The target is a bacterial MaoC-like domain-containing protein.

Target sequence: MSLNASDLKEGTTHSARLVEDLKRTQIVQYAGSSGDYNPIHTDELFATQAAGYPGVFAHGMLTMGMTGKMLTDYVGDGRLTKFGVRFTNQVWPGDDLDSTATFENMEDVDGETLANFEVTTINQDGAVVLKGYAQARVD

Starting minibinder: DDVDLLGAFVELTFKRKGDRVRVTVKTDADRIVFPKEGATVDAENNVLELAAKDRTMPFDLRIR

Computed backbone of the complex, before any changes:
């Protein structure tokens, strides 16, 4: 499915639940697939005793990847041209994450119509875990 | 610090070239781990080239 410019108006939003009750095993799976085996994400004893965290937590890039999947499901595969975020809170085992893309404006670049979105991902407490923007080619 | 990305900024820019996608990374983190499997890395310019797929998220779980 691809997104058409005619579907986008001021205030148009798209939201999705990214994950419910994030599992430690999902974090381990991401460590394996990404190659990021940093012990703050994978080793409870290291995270608590050496690094001073309450426990292991998700890679920032895992959260960005889940948010990116929401974006590509929304705008269509291969349509995303830019995706930028700032990480604003840790994501912990047990968290539920929801993400929202909000249409802001369009621009023409080299004969293509690009839609610009604000992007926010929040946890079950309403805390923002990442915030940024996305740009996608629309028909 | 750089392995905990709290407060960090990451921007990915995607450009399709045939059946591959060129990903340019901009970040204020000291380093970001990218999978090496299935990608060509130009570390000097912070660029990755990945196989393009209509159904593939540009950066995602398939990098695992």
């Amino acid at each position: 499915m691809s997104l058409n410019a005619s579907d986008l108006k001021e205030g148009t939003t798209h939201s999705a639940r990214l994950v419910e009750d994030l599992k430690r095993t999902q974090i381990v799976q991401y460590a394996g697939s990404s190659g990021d085996y940093n012990p703050i994400h994978t080793d409870e004893l290291f995270a608590t005793q050496a690094a001073g965290y309450p426990g292991v937590f998700a890679h920032g890039m895992l959260t960005m990847g889940m948010t990116g999947k929401m974006l590509t499901d929304y705008v269509g595969d291969g349509r995303l041209t830019k995706f930028g975020v700032r990480f604003t809170n840790q994501v912990w085992p047990g968290d539920d994450l929801d993400s929202t893309a909000t249409f802001e404006n369009m621009e023409d670049v080299d004969g293509e119509t690009l839609a610009n979105f604000e992007v926010t991902t929040i946890n079950q407490d309403g805390a923002v875990v990442l915030k940024g923007y996305a740009q996608a080619r629309v028909d | 610090d750089d392995v905990d990305l709290l407060g960090a900024f990451v921007e990915l820019t995607f450009k399709r070239k045939g059946d591959r996608v060129r990903v340019t990374v901009k970040t204020d983190a000291d380093r970001i781990v990218f999978p090496k499997e299935g990608a060509t890395v130009d570390a000097e310019n912070n660029v990755l080239e990945l196989a393009a797929k209509d159904r593939t998220m540009p950066f995602d779980l398939r990098i695992r």

Every structure here was predicted, and each verdict on binding was computed from those models, not measured.

The first mutant combined A8→K and R64→W, and the predicted outcome was no real change in binding. Binder position 8 lay in the first strand and hydrogen-bonded to target F87 through its backbone, which lysine did just as alanine had. At the binder's C-terminus, R64 had only grazed target S33, and tryptophan found no lasting partner. The starting design remained the current lead.

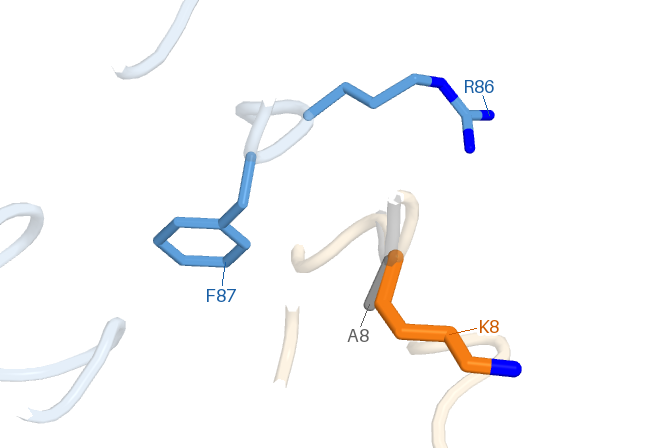
A8→K beside target R86 and F87, with the old side chain in gray, the new one in orange and target residues in blue. Here and below, any dashes link polar atoms that lie close in one sampled model; the text counts only contacts that most of the models share.

On its own, R64→E was an affinity-neutral change in the model. The faint contact with target S33 disappeared and nothing replaced it. A position that accepted a charge reversal so easily was probably contributing little. The edit was not kept.

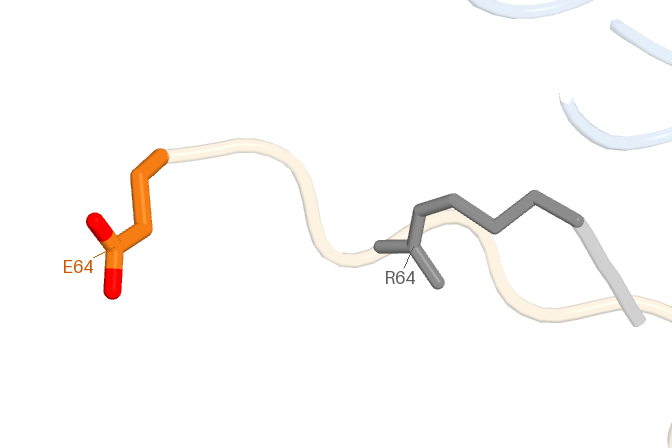
R64→E, with the old binder laid onto the new pose and no target residue close enough to draw.

Judged against the current lead, G7→Y conferred no real change in predicted binding. Tyrosine kept the glycine's backbone hydrogen bonds to target R86 and F87 and rested against target T88. The pose shifted, bringing binder I63 onto target M61 while binder V33 left target D36. There was evidently room for a ring at this end of the strand, but no net benefit, so the glycine stayed.

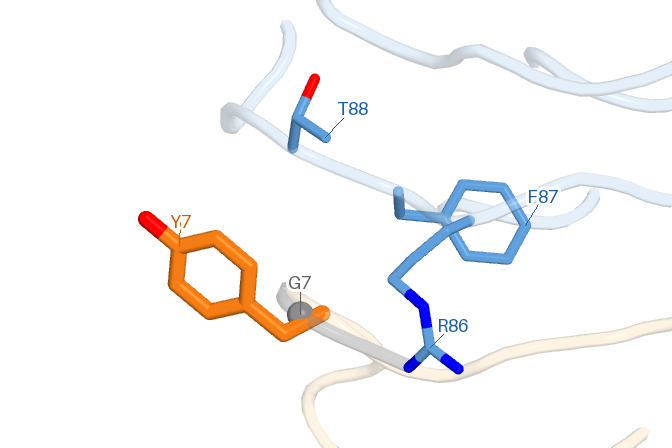
G7→Y with target R86, F87 and T88.

With D60→F and L61→I introduced, the predicted affinity rose. Neither of the original residues, both in a loop near the binder's C-terminus, had made steady contact with the target. Now F60 lay against target Y30, S33 and S34, and I61 against target M61. The pose shifted too: binder R55 reached target T72 and formed a salt bridge with D73, the backbone of binder F59 hydrogen-bonded to target Y30, and binder V33 lost target D36.

Covering a helical surface with nonpolar side chains was a plausible source of the gain, though the credit could not be divided between the edits. This mutant became the current lead.

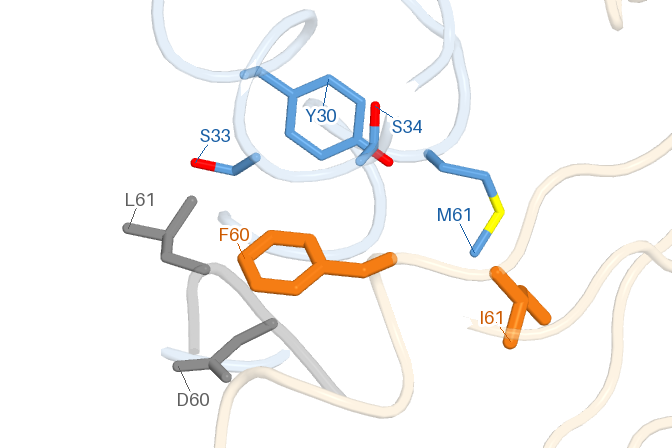
D60→F and L61→I with target Y30, S33, S34 and M61, the old binder laid onto the new pose.

The pair L5→F and E11→T probably impaired binding, according to the prediction. In the binder's N-terminal loop, L5 had nestled against target G60, M61 and F87, whereas phenylalanine merely brushed F87. On the first strand, threonine kept the hydrogen bond to target Y133 and the contact with G84, but lost the longer glutamate's packing against K82 and Y133. Binder D4 also let go of target F57 and Q90, while binder L6 picked up Q90. Either edit could have been responsible, and both were dropped.

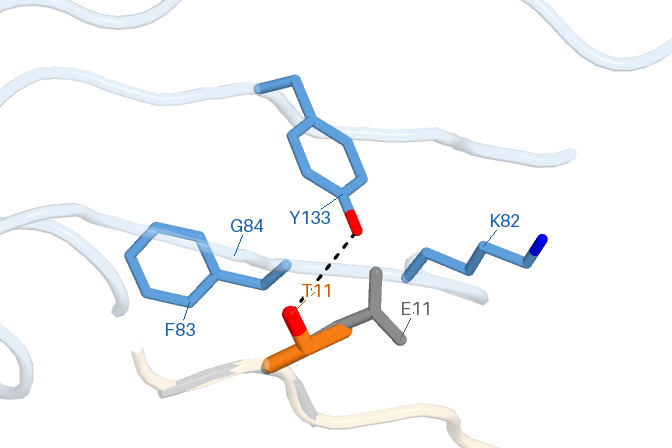
E11→T with target K82, F83, G84 and Y133.

Under A29→R, predicted binding was better. The contacts did not explain why: neither alanine nor arginine at this loop position touched the target steadily, and the only difference elsewhere was that binder L5 lost target G60. An indirect effect on the binder's shape or overall charge was possible. R29 joined F60 and I61 in the current lead.

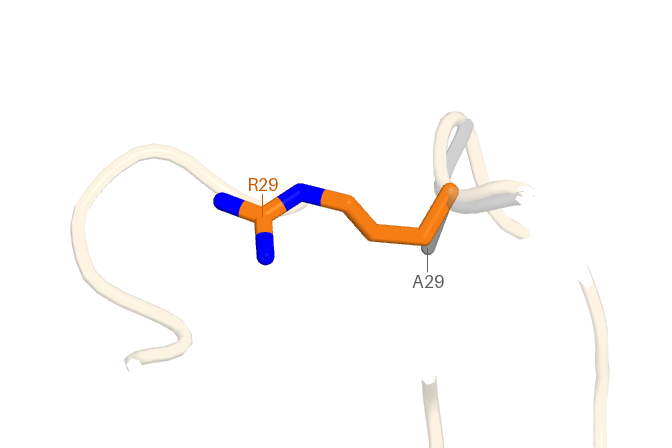
A29→R, with no target residue near enough to be drawn.

The computed outcome of L5→I with R62→Y was a loss of binding. Isoleucine kept the contact with target F87 and added G60, while tyrosine, in the binder's last strand, lay against target G35 and D36 as arginine had. Binder D4, however, lost its hydrogen bond to target Y53. Both mutants that replaced L5 had now disturbed its neighbor D4, hinting that leucine helped seat this loop, although each carried a second edit. The current lead stood.

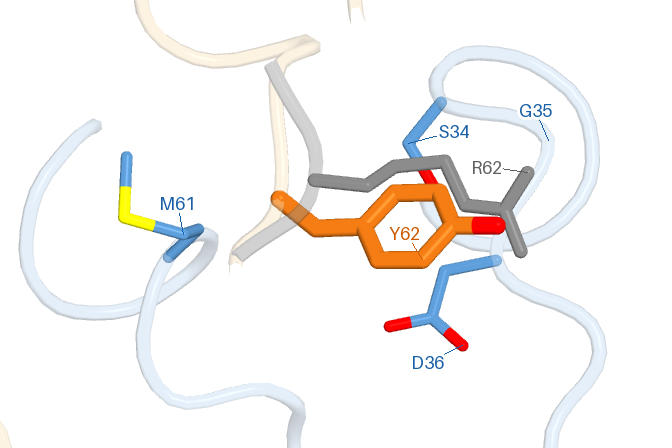
R62→Y with target S34, G35, D36 and M61.

Together, A8→R and F60→A were predicted to be affinity-reducing. Arginine preserved the backbone hydrogen bond to target F87, and binder L5 regained target G60. Alanine, though, could scarcely reach target Y30, S33 and S34, which the F60 ring had covered. That lost packing was the visible cost, but the edit at position 8 might also have contributed. Neither was carried forward.

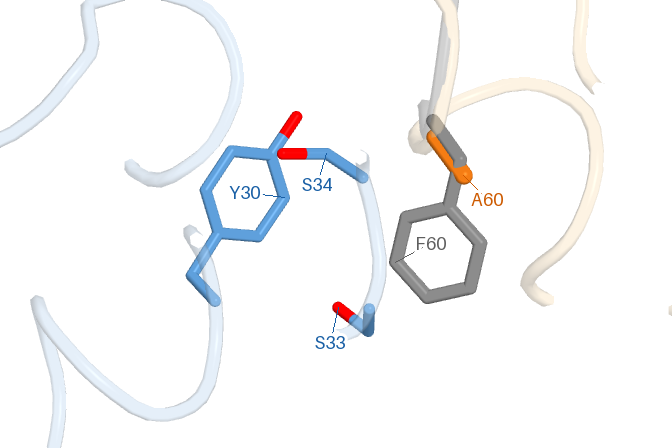
F60→A with target Y30, S33 and S34.

Compared with the current lead, A8→N conferred greatly diminished binding in the model. The backbone hydrogen bond to target F87 survived and no other contact changed, so the contacts offered no explanation. Asparagine is generally a poor strand former and may have unsettled this stretch, but that was only a guess. Alanine stayed.

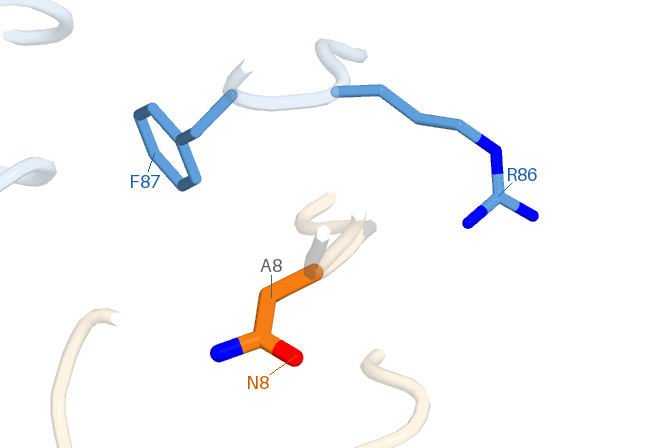
A8→N with target R86 and F87.

When F59→S and F60→L were introduced, the predicted affinity fell sharply. Binder F59 had sat among target M64, G65, G68 and F83, with its backbone hydrogen-bonded to Y30; serine kept only a glancing contact with G65. Leucine at position 60 left the patch around target Y30 for M64 and G65, and made a backbone hydrogen bond with K69. Binder R55 lost target T72 and its salt bridges to D73 and D77, while binder L6 gained target Q90.

The loop seemed to have rearranged without its rings. Glycines leave hollows on a helix face that a flat aromatic side chain can fill, and a small polar serine would be a poor substitute there. The mutant was discarded.

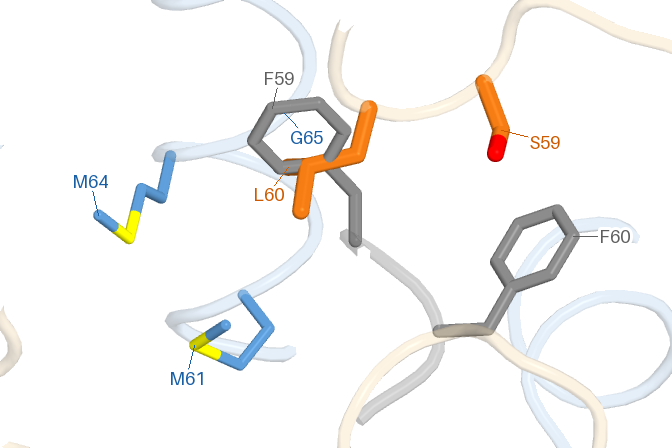
F59→S and F60→L with target M61, M64 and G65, the old binder laid onto the new pose.

R55→P probably weakened binding, going by the model. In its binder loop, arginine had leaned on target T72 and formed salt bridges with D73 and D77, though it also sat near the like-charged K69. Proline made no steady contact at all. The cost could have come from the missing interactions or from proline's constraint on the backbone, and this mutant alone could not separate them. R55 was retained.

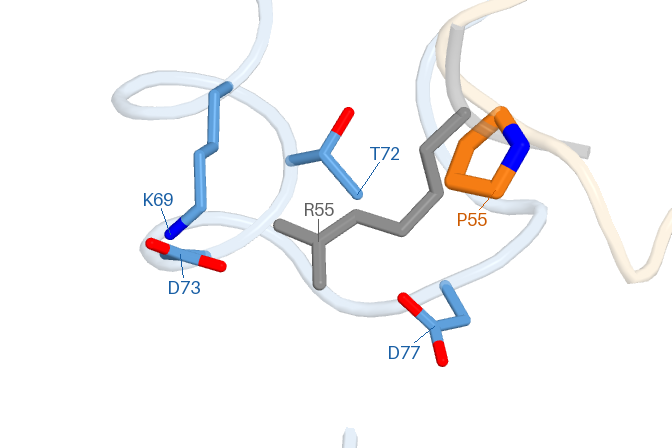
R55→P with target K69, T72, D73 and D77.

Under R55→E, predicted binding was essentially unaffected. Glutamate also gave up the salt bridges and only skimmed target G78, but this time binder R16 settled against G78 and hydrogen-bonded to the backbones of target G78 and L80. The R55 salt bridges were therefore replaceable. The new R16 contacts, absent with proline, may have made up for them. The current lead was unchanged.

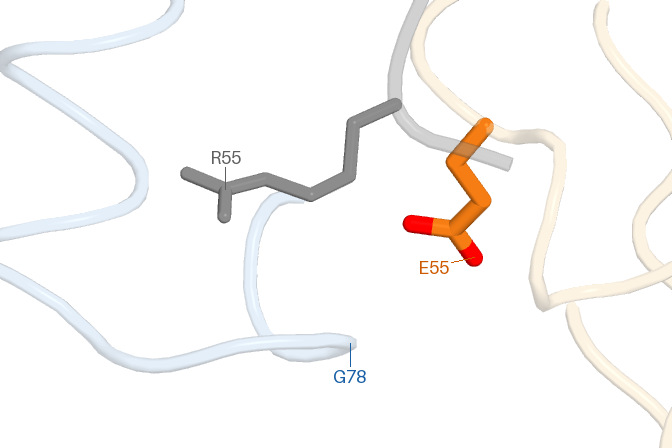
R55→E with target G78, the old binder laid onto the new pose.

The predicted outcome of A8→L was weaker binding. The backbone hydrogen bond to target F87 persisted once more. Binder L5 gained target G60, and binder D2 gained a backbone hydrogen bond to target N38 while approaching the like-charged D36. None of this clearly accounted for the loss. Leucine suits strands, so poor strand formation could not be the whole story at position 8, and neither could size, since lysine had been tolerated in an earlier pair. The edit was dropped.

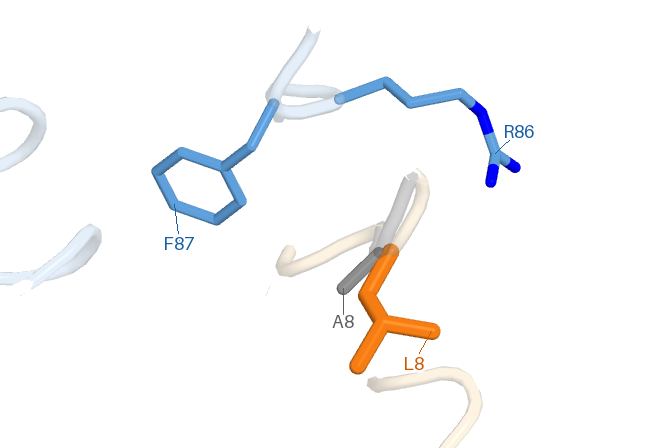
A8→L with target R86 and F87.

In the modelled complex, R62→V was an affinity-neutral change. Valine stayed against target D36 but no longer reached G35. Although the arginine had sat beside an aspartate, it had formed no salt bridge, which may be why removing its charge cost nothing apparent. The current lead kept R62.

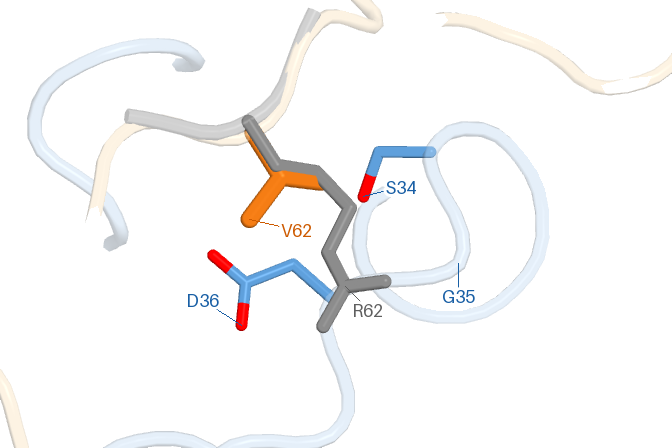
R62→V with target S34, G35 and D36.

Measured against the current lead in the model, D28→L with R55→E conferred diminished binding. Leucine abolished the salt bridge between binder D28 and target R86 and found no other partner, and the backbone of binder G7 lost its hydrogen bond to R86 as well. E55 hydrogen-bonded to the backbone of target G78, close to the like-charged D77, and binder R16 again engaged target G78 and L80.

Because R55→E alone had been neutral, D28→L was the likelier cause. The aspartate may have held target R86 in place beside the binder's first strand. Both edits were left behind.

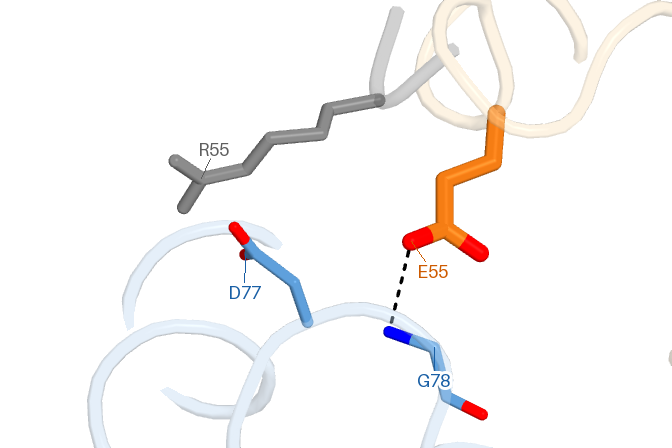
R55→E with target D77 and G78, the old binder laid onto the new pose.

With D4→S introduced, the predicted affinity held steady. Serine retained the contact with target F57 and the hydrogen bond to Q90, but lost both the hydrogen bond and the packing with Y53. A small polar side chain apparently sufficed in this loop. The result also suggested that losing the Y53 bond was not, by itself, what had hurt the L5→I and R62→Y mutant. D4 remained.

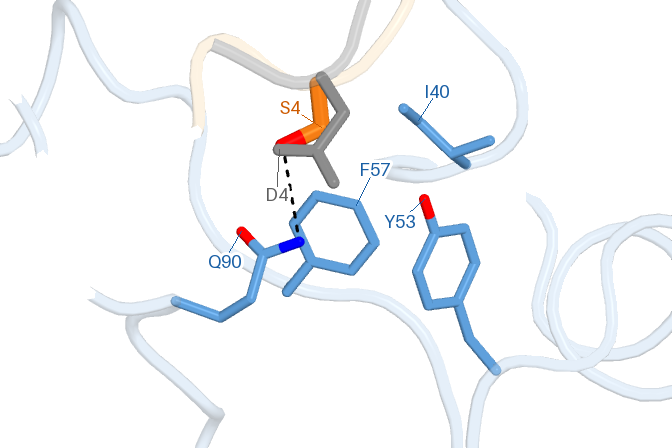
D4→S with target I40, Y53, F57 and Q90.

R62→K probably made no difference to binding, by the prediction. Lysine lay against target D36 and hydrogen-bonded to the backbone of G35, where arginine had simply rested on both. With valine and lysine each tolerated alone, position 62 looked permissive. The edit was not adopted.

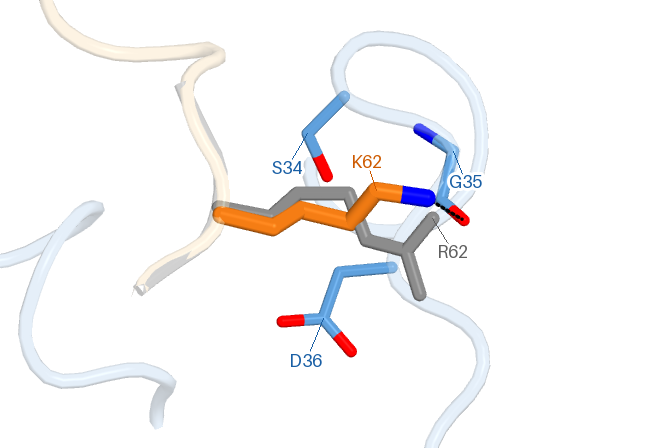
R62→K with target S34, G35 and D36.

Under F59→I and F60→R, modelled binding was far worse. Isoleucine kept the backbone hydrogen bond to target Y30 and touched M61 and G65, but lost the ring's contacts with M64, G68 and F83. Arginine made only slight contact with target Y30, S33 and S34. Binder I61 also came away from target M61, while binder R55 added packing against target D77.

A branched aliphatic residue and a flexible charged one seemed unable to cover these surfaces as the rings had, though their separate costs were unknown. Both phenylalanines stayed.

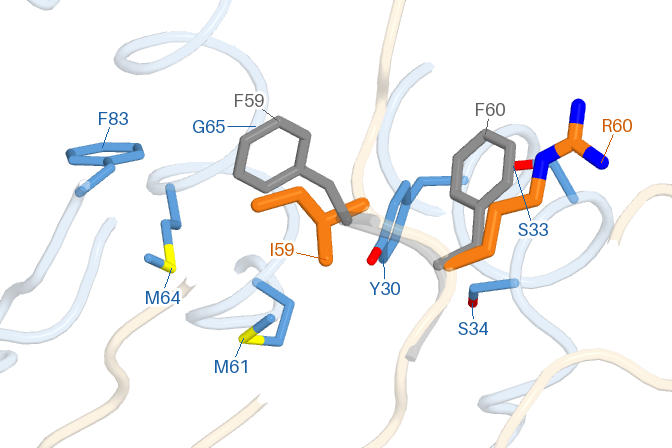
F59→I and F60→R with target Y30, S33, S34, M61, M64, G65 and F83.

The outcome of L6→F was no real change in computed binding. Phenylalanine lay against the target's loop residues T88 and N89, just as leucine had. The larger ring gained no new partner, so this polar edge seemed to accept extra bulk without rewarding it. L6 was kept.

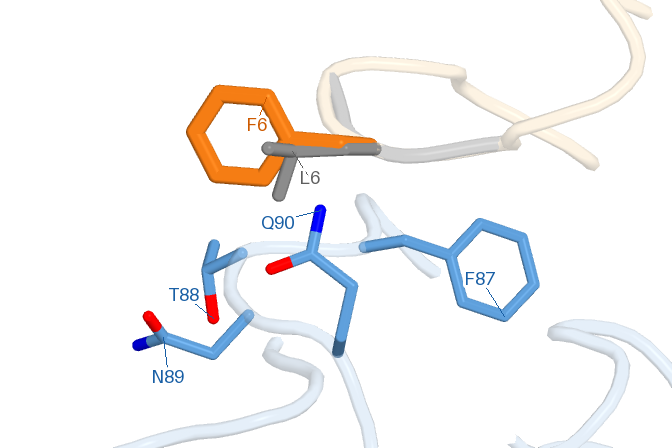
L6→F with target F87, T88, N89 and Q90.

The best design overall carried A29→R, D60→F and L61→I. It was predicted to bind far better than the starting design, with a confidently modelled interface.

Final sequence: DDVDLLGAFVELTFKRKGDRVRVTVKTDRDRIVFPKEGATVDAENNVLELAAKDRTMPFFIRIR

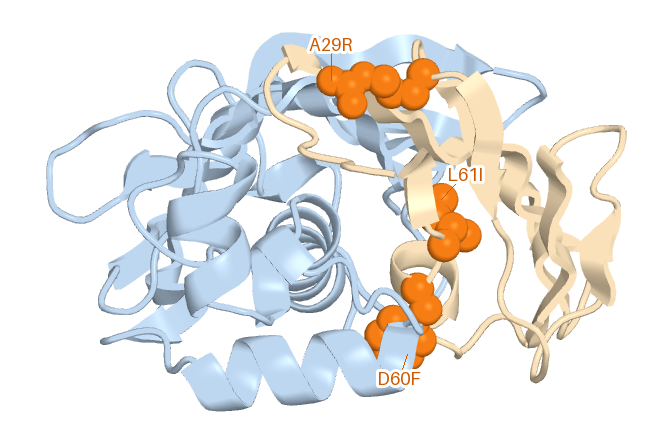
The whole final complex, with the target in pale blue, the binder in pale orange and the side chains that differ from the start as orange spheres.

The predictions favored a binder that paired a strand with the target and laid nonpolar side chains over the nearby helices. Binder G7, A8, V10, L12 and F14 supplied backbone hydrogen bonds along target T81 to F87, with V10 and L12 also resting on target M64, and F9 and E11 on target Y133. Alanine was the safest choice at position 8, where asparagine and leucine both lowered predicted binding for reasons the contacts did not reveal.

On the helices, the models favored phenylalanine at binder position 59, against target M64, G65, G68 and F83, another at 60, over target Y30, S33 and S34, and isoleucine at 61, against target M61. These preferences came from paired edits, so they applied to the loop as a whole. The predictions also supported an acidic residue at binder position 28 facing target R86, arginine at 29 despite its lack of direct contact, and, more tentatively, leucine at 5 and glutamate at 11.

Binder positions 4, 6, 7, 62 and 64 tolerated the single edits tried, and position 55 accepted arginine or glutamate but fared worse with proline. What the predictions disfavored most was asparagine at position 8 and replacing both aromatic rings at 59 and 60.